User: The target is a PAS domain-containing protein from Priestia.

Target sequence: MKDYMLEFFPYSYFKINSKGSILVNSKRAHALFNIPLDLLTIIHIDDQPRALELLTSFAHNEPLTTSLRLRMVNGSFIDFTCTINWEQSIGHLVCIEKTPLVS

Starting minibinder: QLAVLFLKLYAEVDKNDEPPDEEIRKKASELQKGFESGDERKIISVLRELKRLLRRRRRRRRR

Predicted starting complex, target first:
Amino acid sequence: MKDYMLEFFPYSYFKINSKGSILVNSKRAHALFNIPLDLLTIIHIDDQPRALELLTSFAHNEPLTTSLRLRMVNGSFIDFTCTINWEQSIGHLVCIEKTPLVS
Amino acid sequence: QLAVLFLKLYAEVDKNDEPPDEEIRKKASELQKGFESGDERKIISVLRELKRLLRRRRRRRRR
Repeated sequence: MKDYMLEFFPYSYFKINSKGSILVNSKRAHALFNIPLDLLTIIHIDDQPRALELLTSFAHNEPLTTSLRLRMVNGSFIDFTCTINWEQSIGHLVCIEKTPLVS
Repeated sequence: QLAVLFLKLYAEVDKNDEPPDEEIRKKASELQKGFESGDERKIISVLRELKRLLRRRRRRRRR
């Protein structure tokens, strides 16, 4: 089930634990990023405090959305709208480019 | 909006251990087509329906 849905999903998805370890990622995420063991590794240094807020938001029952600059496979940083929803200690994170460059 | 609906869908997918049946595969294909056409209303409708189907299937088959 998960592999089938992750193949069709057009956005970057990450399943993470409360420490930010990446457990599962979508095909789109694999195409855009060098997938690390730790999500914080691809986040811009100036955005680390906001990223930590996402990771510590597991105590809330509501999704949290913020902007994070993520390092792409080519080394450049792109601004993404990142939304996380926690179910217990498992986070479901979706990252969508804020200004998609479609050609 | 769409991001929240996707997150809730993936939470249901993560809880569902069985392979997709024909109905779920059809809805997943409709979702992909909605994204390709940029039809936001269709995307929202399909996402909600997929979530409902996955919840119903999980509840029926869970012991």

Expert: Every structure and binding outcome here is a computed prediction, not a measurement.

User: What does Q to S at position 32 do? That glutamine, in the binder's second helix, rests against target F8.

Expert: The modelled interaction is about as strong as before, so the starting design stays. Serine still touches F8, and binder L9 picks up target M5. This contact seems not to require a long side chain.

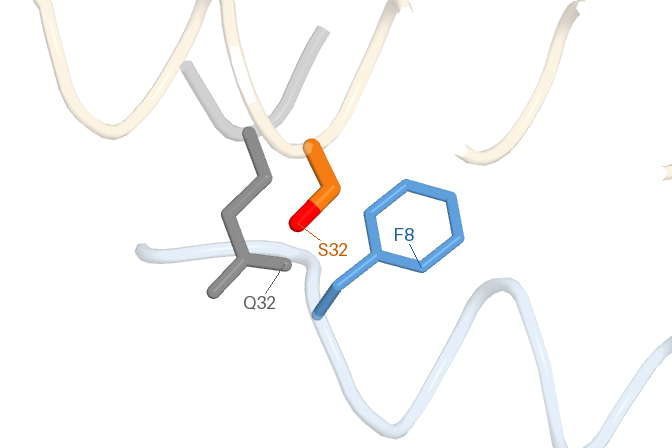
Q to S at position 32 beside target F8, with the old side chain gray, the new one orange and target residues blue. These views use one predicted model apiece and draw its polar contacts as dashes; the description keeps to bonds found in a majority of the models.

User: And Y to Q at position 10, in the first helix? The tyrosine touches target M5, L6, F9 and Y13 and hydrogen-bonds to the M5 backbone.

Expert: This swap is predicted to stabilize the complex greatly, and the variant becomes the best design so far. Q10 lies against target Y13 and H92. Binder F6 gains target L6 and Y13, and binder L9 gains M5, though binder D14 loses some packing with H92. Removing the bulky ring probably lets the neighboring hydrophobic residues settle onto the target.

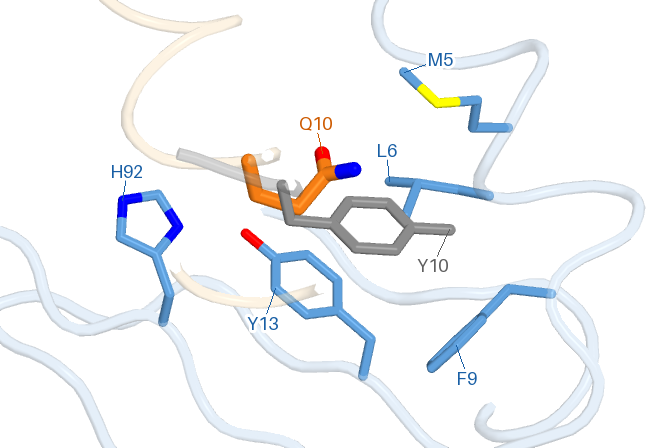
Y to Q at position 10, with target M5, L6, F9, Y13 and H92.

User: What about Q to H at position 10, where glutamine now meets target Y13 and H92?

Expert: It is computed to be highly unfavorable, so Q10 stays. No reliable bound arrangement emerges, leaving no new contacts to read. Like tyrosine, histidine has a rigid ring, which may fit here less easily than a flexible amide.

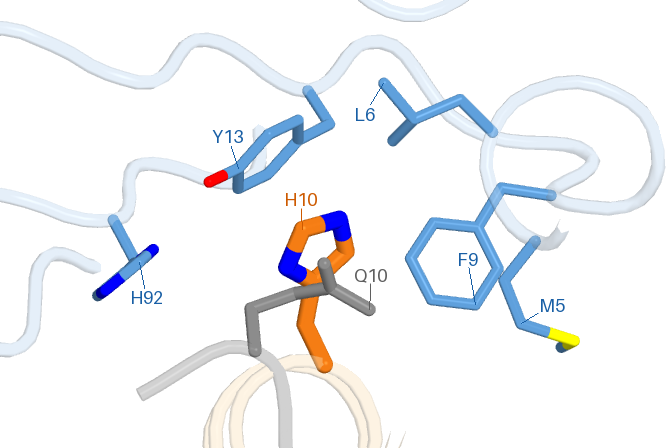
Q to H at position 10, with target M5, L6, F9, Y13 and H92.

User: Binder D14, in the first helix, forms a salt bridge with target K15 and a hydrogen bond with target H92. How does D to F at position 14 fare?

Expert: It is expected to hurt badly and is dropped. The variant cannot be placed on the target with confidence. Phenylalanine can make neither polar interaction, and it likely forces a large nonpolar ring against a charged patch.

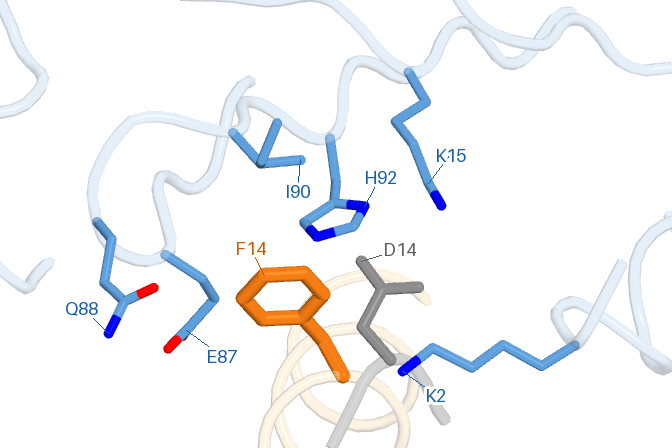
D to F at position 14, with target K2, K15, E87, Q88, I90 and H92.

User: In the third helix, L50 only grazes target M5. What happens with L to V at position 50?

Expert: The modelled interaction gets much weaker, so leucine stays. Valine does contact M5, and binder Q10 and P20 gain target L6 and Y4, respectively. However, binder L31 and F35 lose target F8, and binder Q32 loses a hydrogen bond to target Y4. Changing the shape at 50 may shift how the second helix sits.

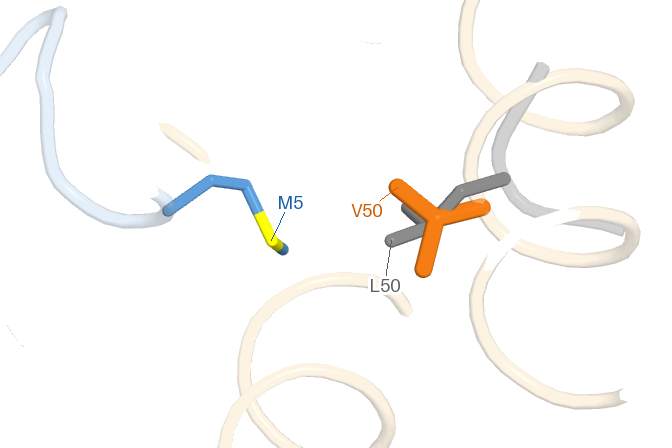
L to V at position 50, with target M5.

User: What comes of L to F at position 7? This first-helix leucine nestles among target Y13, T83, I84, N85, H92, L93 and V94.

Expert: The swap is predicted to destabilize the complex severely and is not kept. There is no trustworthy binding geometry for it. Leucine fits closely against the target's strands, and a broader, stiffer ring probably has too little room.

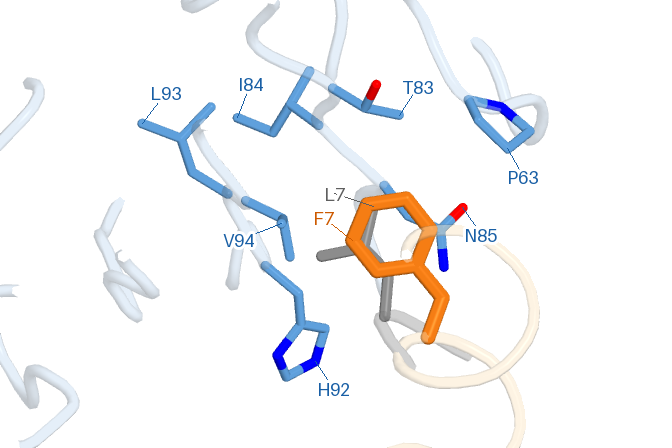
L to F at position 7, with target P63, T83, I84, N85, H92, L93 and V94.

User: How about L to F at position 50, the leucine that brushes target M5?

Expert: This is computed to be unfavorable, and L50 remains. Phenylalanine contacts M5, while the hydrogen bond from binder Q32 to target Y4 disappears. With both a smaller and a larger residue scoring worse, leucine's shape may matter for the binder's own packing, though the contacts don't establish that.

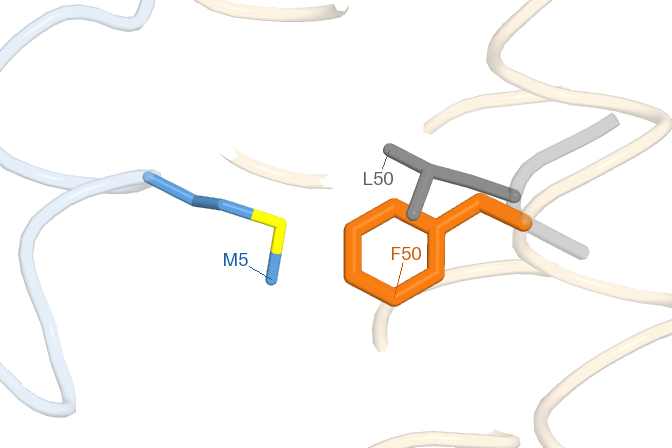
L to F at position 50, with target M5.

User: Binder L9, in the first helix, leans on target M5. What does L to E at position 9 do?

Expert: A large loss of stability is predicted for the complex, so the swap is discarded. The bound position becomes uncertain. A carboxylate is likely a poor partner for methionine, and burying the charge would be costly.

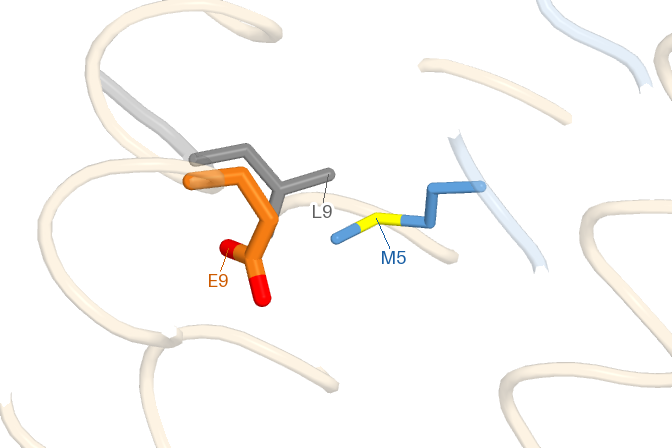
L to E at position 9, with target M5.

User: And P to R at position 20, a binder loop residue that touches target M1?

Expert: The modelled interaction gets far weaker, and proline stays. Arginine finds no lasting contact with the target, although binder K8 gains packing and a hydrogen bond with target N85. Proline may both offer M1 a nonpolar surface and hold the loop in shape.

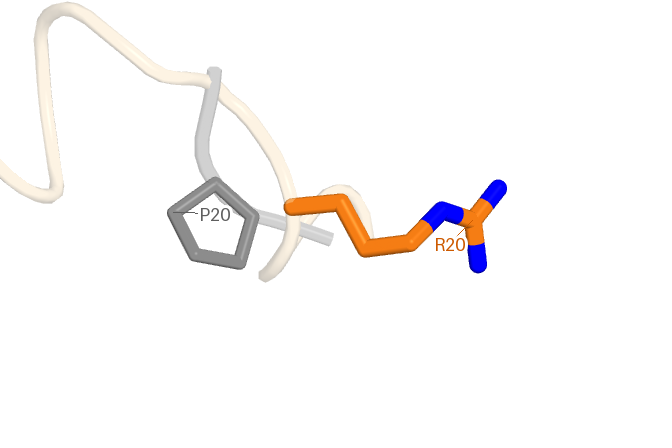
P to R at position 20, with the old binder laid onto the new pose and no target residue close enough to draw.

User: A28, in the binder's second helix, touches target Y4. What about A to I at position 28?

Expert: It is computed to be strongly favorable, making this variant, with Q10 and I28, the best design so far. Isoleucine contacts target M5 and F8. Binder Q10 gains a hydrogen bond to target D3, and binder V13 gains target M1 and D3. The larger hydrophobic side chain probably fills space against the target's first helix. Binder Q32 loses its hydrogen bond to Y4, so that bond appears dispensable.

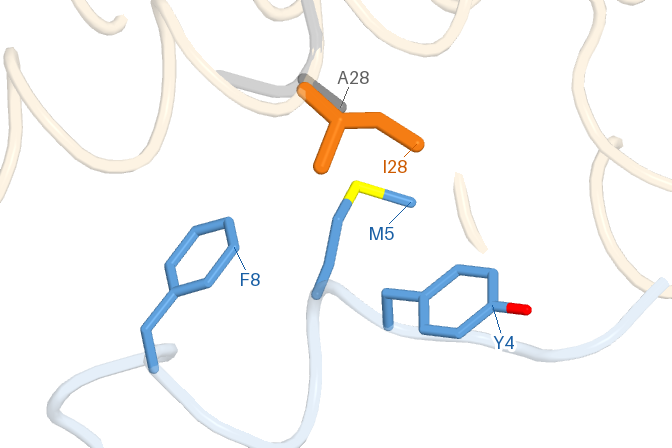
A to I at position 28, with target Y4, M5 and F8.

User: What does N to D at position 16 change? This binder loop residue makes a backbone-to-backbone hydrogen bond with target M1.

Expert: Predicted stability hardly moves, and N16 is retained. Aspartate makes the same bond, which makes sense for an interaction that doesn't use the side chain.

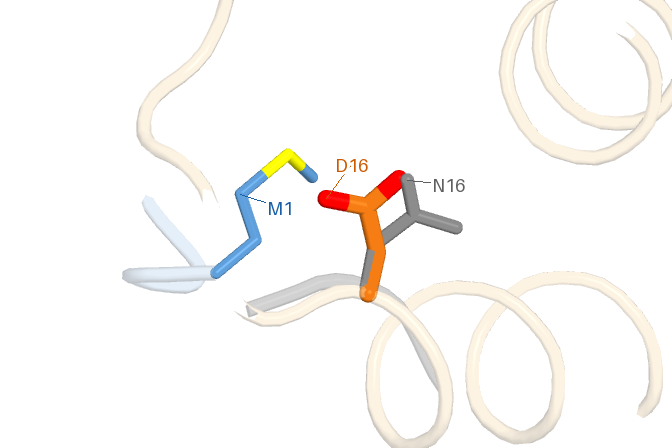
N to D at position 16, with target M1.

User: Binder K15, at the end of the first helix, forms a salt bridge with target E87. How does K to L at position 15 turn out?

Expert: It is expected to neither help nor hurt appreciably, so lysine stays. Leucine has no persistent contact with the target. The lost salt bridge may be exposed to water, where such pairs often contribute little.

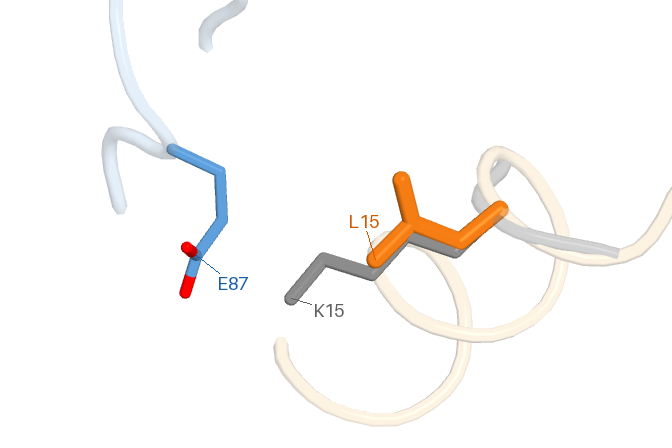
K to L at position 15, with target E87.

User: What about L to I at position 2, near the start of the first helix, where leucine skims target F9 and Y11?

Expert: The swap is computed to be roughly neutral and is not carried forward. Isoleucine makes no consistent target contact, suggesting that the original light touch adds little.

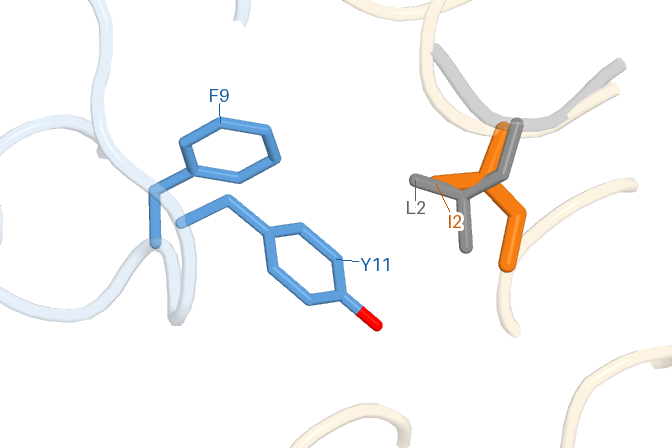
L to I at position 2, with target F9 and Y11.

User: R25, in the binder's second helix, has no regular contact with the target. Does R to E at position 25 matter?

Expert: The modelled interaction stays about level, and arginine is kept. Glutamate also remains clear of the target, which likely explains why reversing the charge is tolerated.

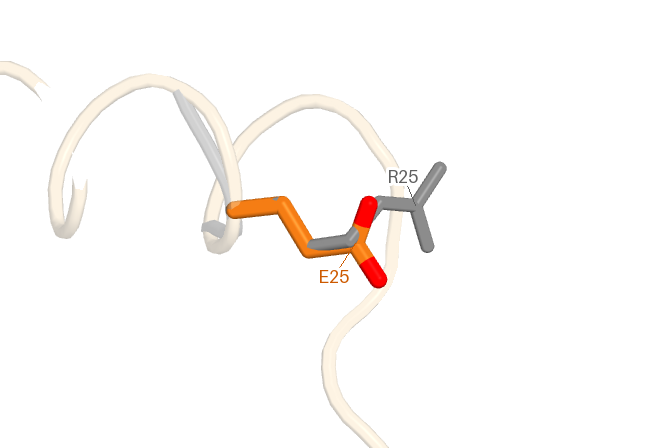
R to E at position 25, with no target residue close enough to draw.

User: And E to H at position 40, a third-helix residue with no lasting target contact?

Expert: No real change in stability is predicted, so the best design so far stands. Histidine doesn't engage the target either. Binder L2 gains a contact with target F9, with no evident benefit.

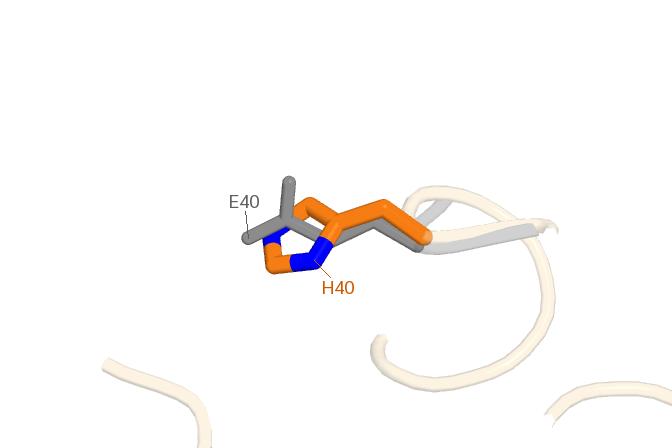
E to H at position 40, with no target residue close enough to draw.

User: Binder V13, in the first helix, sits against target M1 and D3. What follows from V to N at position 13?

Expert: It is computed to make little difference, and valine stays. Asparagine keeps M1 but not D3, and binder L54 loses M1. These contacts near the target's terminus may be loose enough to give up cheaply.

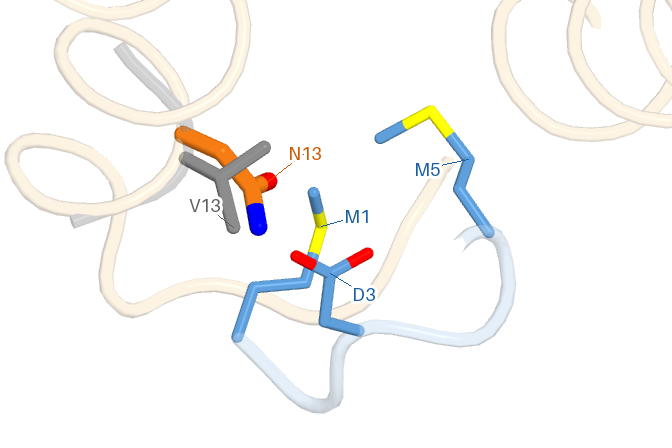
V to N at position 13, with target M1, D3 and M5.

User: What about Q to V at position 10? The glutamine hydrogen-bonds to target D3 and lies against target Y13 and H92.

Expert: This is predicted to destabilize the complex sharply, so Q10 remains. Valine keeps only Y13. Binder F6 loses Y13, binder V13 trades target D3 for K2 and M5, and binder N16 loses its backbone bond to M1. A new salt bridge from binder D14 to target K2 doesn't compensate. Taken with tyrosine and histidine, this suggests the site suits a side chain that is polar, slender and flexible, with enough reach.

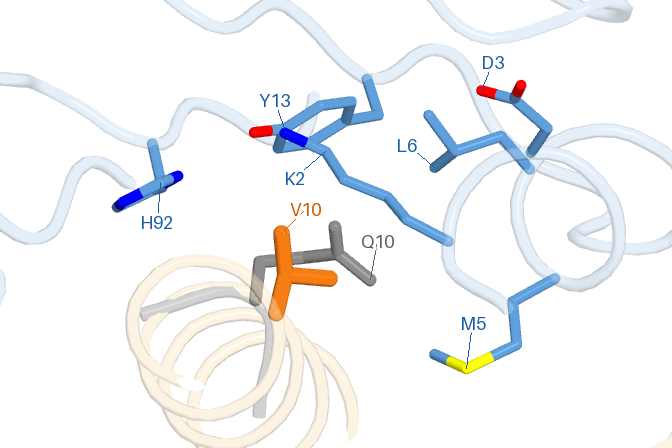
Q to V at position 10, with target K2, D3, M5, L6, Y13 and H92.

User: Binder F35, in the second helix, covers target F8, F9 and P10. How does F to A at position 35 do?

Expert: It is expected to hurt a great deal and is left out. Alanine touches only P10. The binder's first helix also changes partners: L2, A3 and F6 gain target Y11, T83 and V94, respectively, while F6, L7 and L9 lose target L6, Y13 and M5. The ring probably anchors the binder on this aromatic patch.

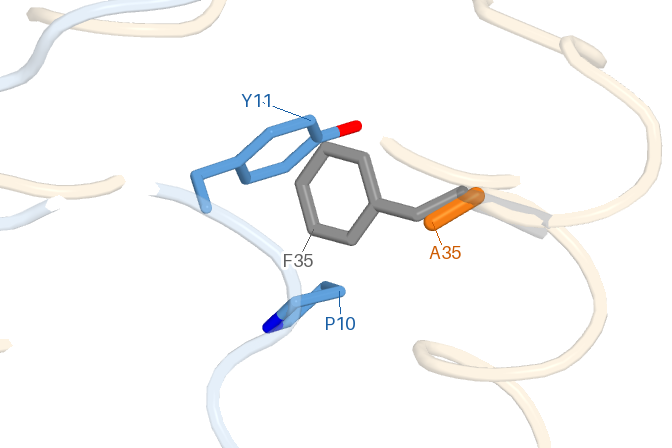
F to A at position 35, with the old binder laid onto the new pose and target P10 and Y11 drawn.

User: What does Q to E at position 32 do, where glutamine touches target F8?

Expert: The modelled interaction is essentially unchanged, and Q32 stays. Glutamate keeps the F8 contact. Since serine is tolerated too, this position seems undemanding about length and charge.

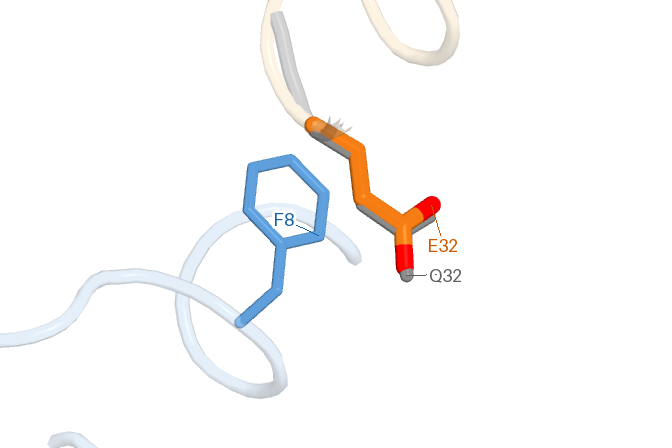
Q to E at position 32, with target F8.

User: Which design is best overall?

Expert: The one combining Y to Q at position 10 with A to I at position 28. Its modelled interaction is far stronger than the starting design's, and its interface is predicted with confidence.

Final sequence: QLAVLFLKLQAEVDKNDEPPDEEIRKKISELQKGFESGDERKIISVLRELKRLLRRRRRRRRR

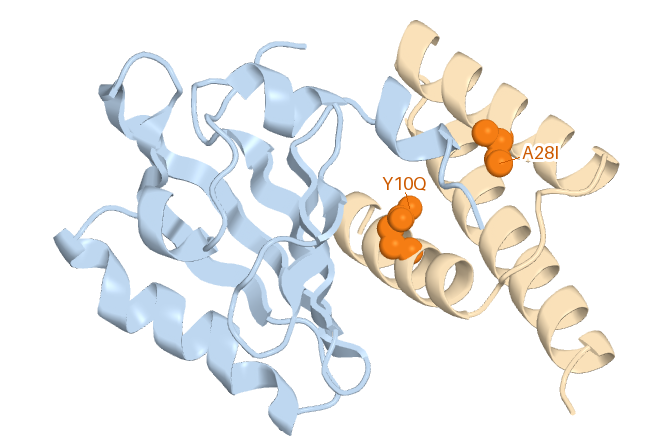
The whole final complex, with the target pale blue, the binder pale orange and the side chains that differ from the start as orange spheres.

User: So what does this target want from a binder?

Expert: The predictions favor hydrophobic cover for the target's first helix and the loop after it: binder L9 against target M5, I28 against M5 and F8, and the aromatic F35 over F8, F9 and P10. Binder F6 and L31 share this surface, though neither is varied here. Against the target's strands, they favor leucine at binder position 7, a flexible glutamine at 10 that also reaches target D3, and aspartate at 14 to pair with target K15 and H92. Proline at 20 and leucine at 50 are favored too, possibly for holding the binder's shape.

Binder positions 2, 13, 15, 16, 25, 32 and 40 tolerate the swaps tried, with no predicted gain. The predictions argue against rings at 7, 10, 14 and 50, valine at 10 or 50, a negative charge at 9, arginine at 20, and small side chains at 28 or 35.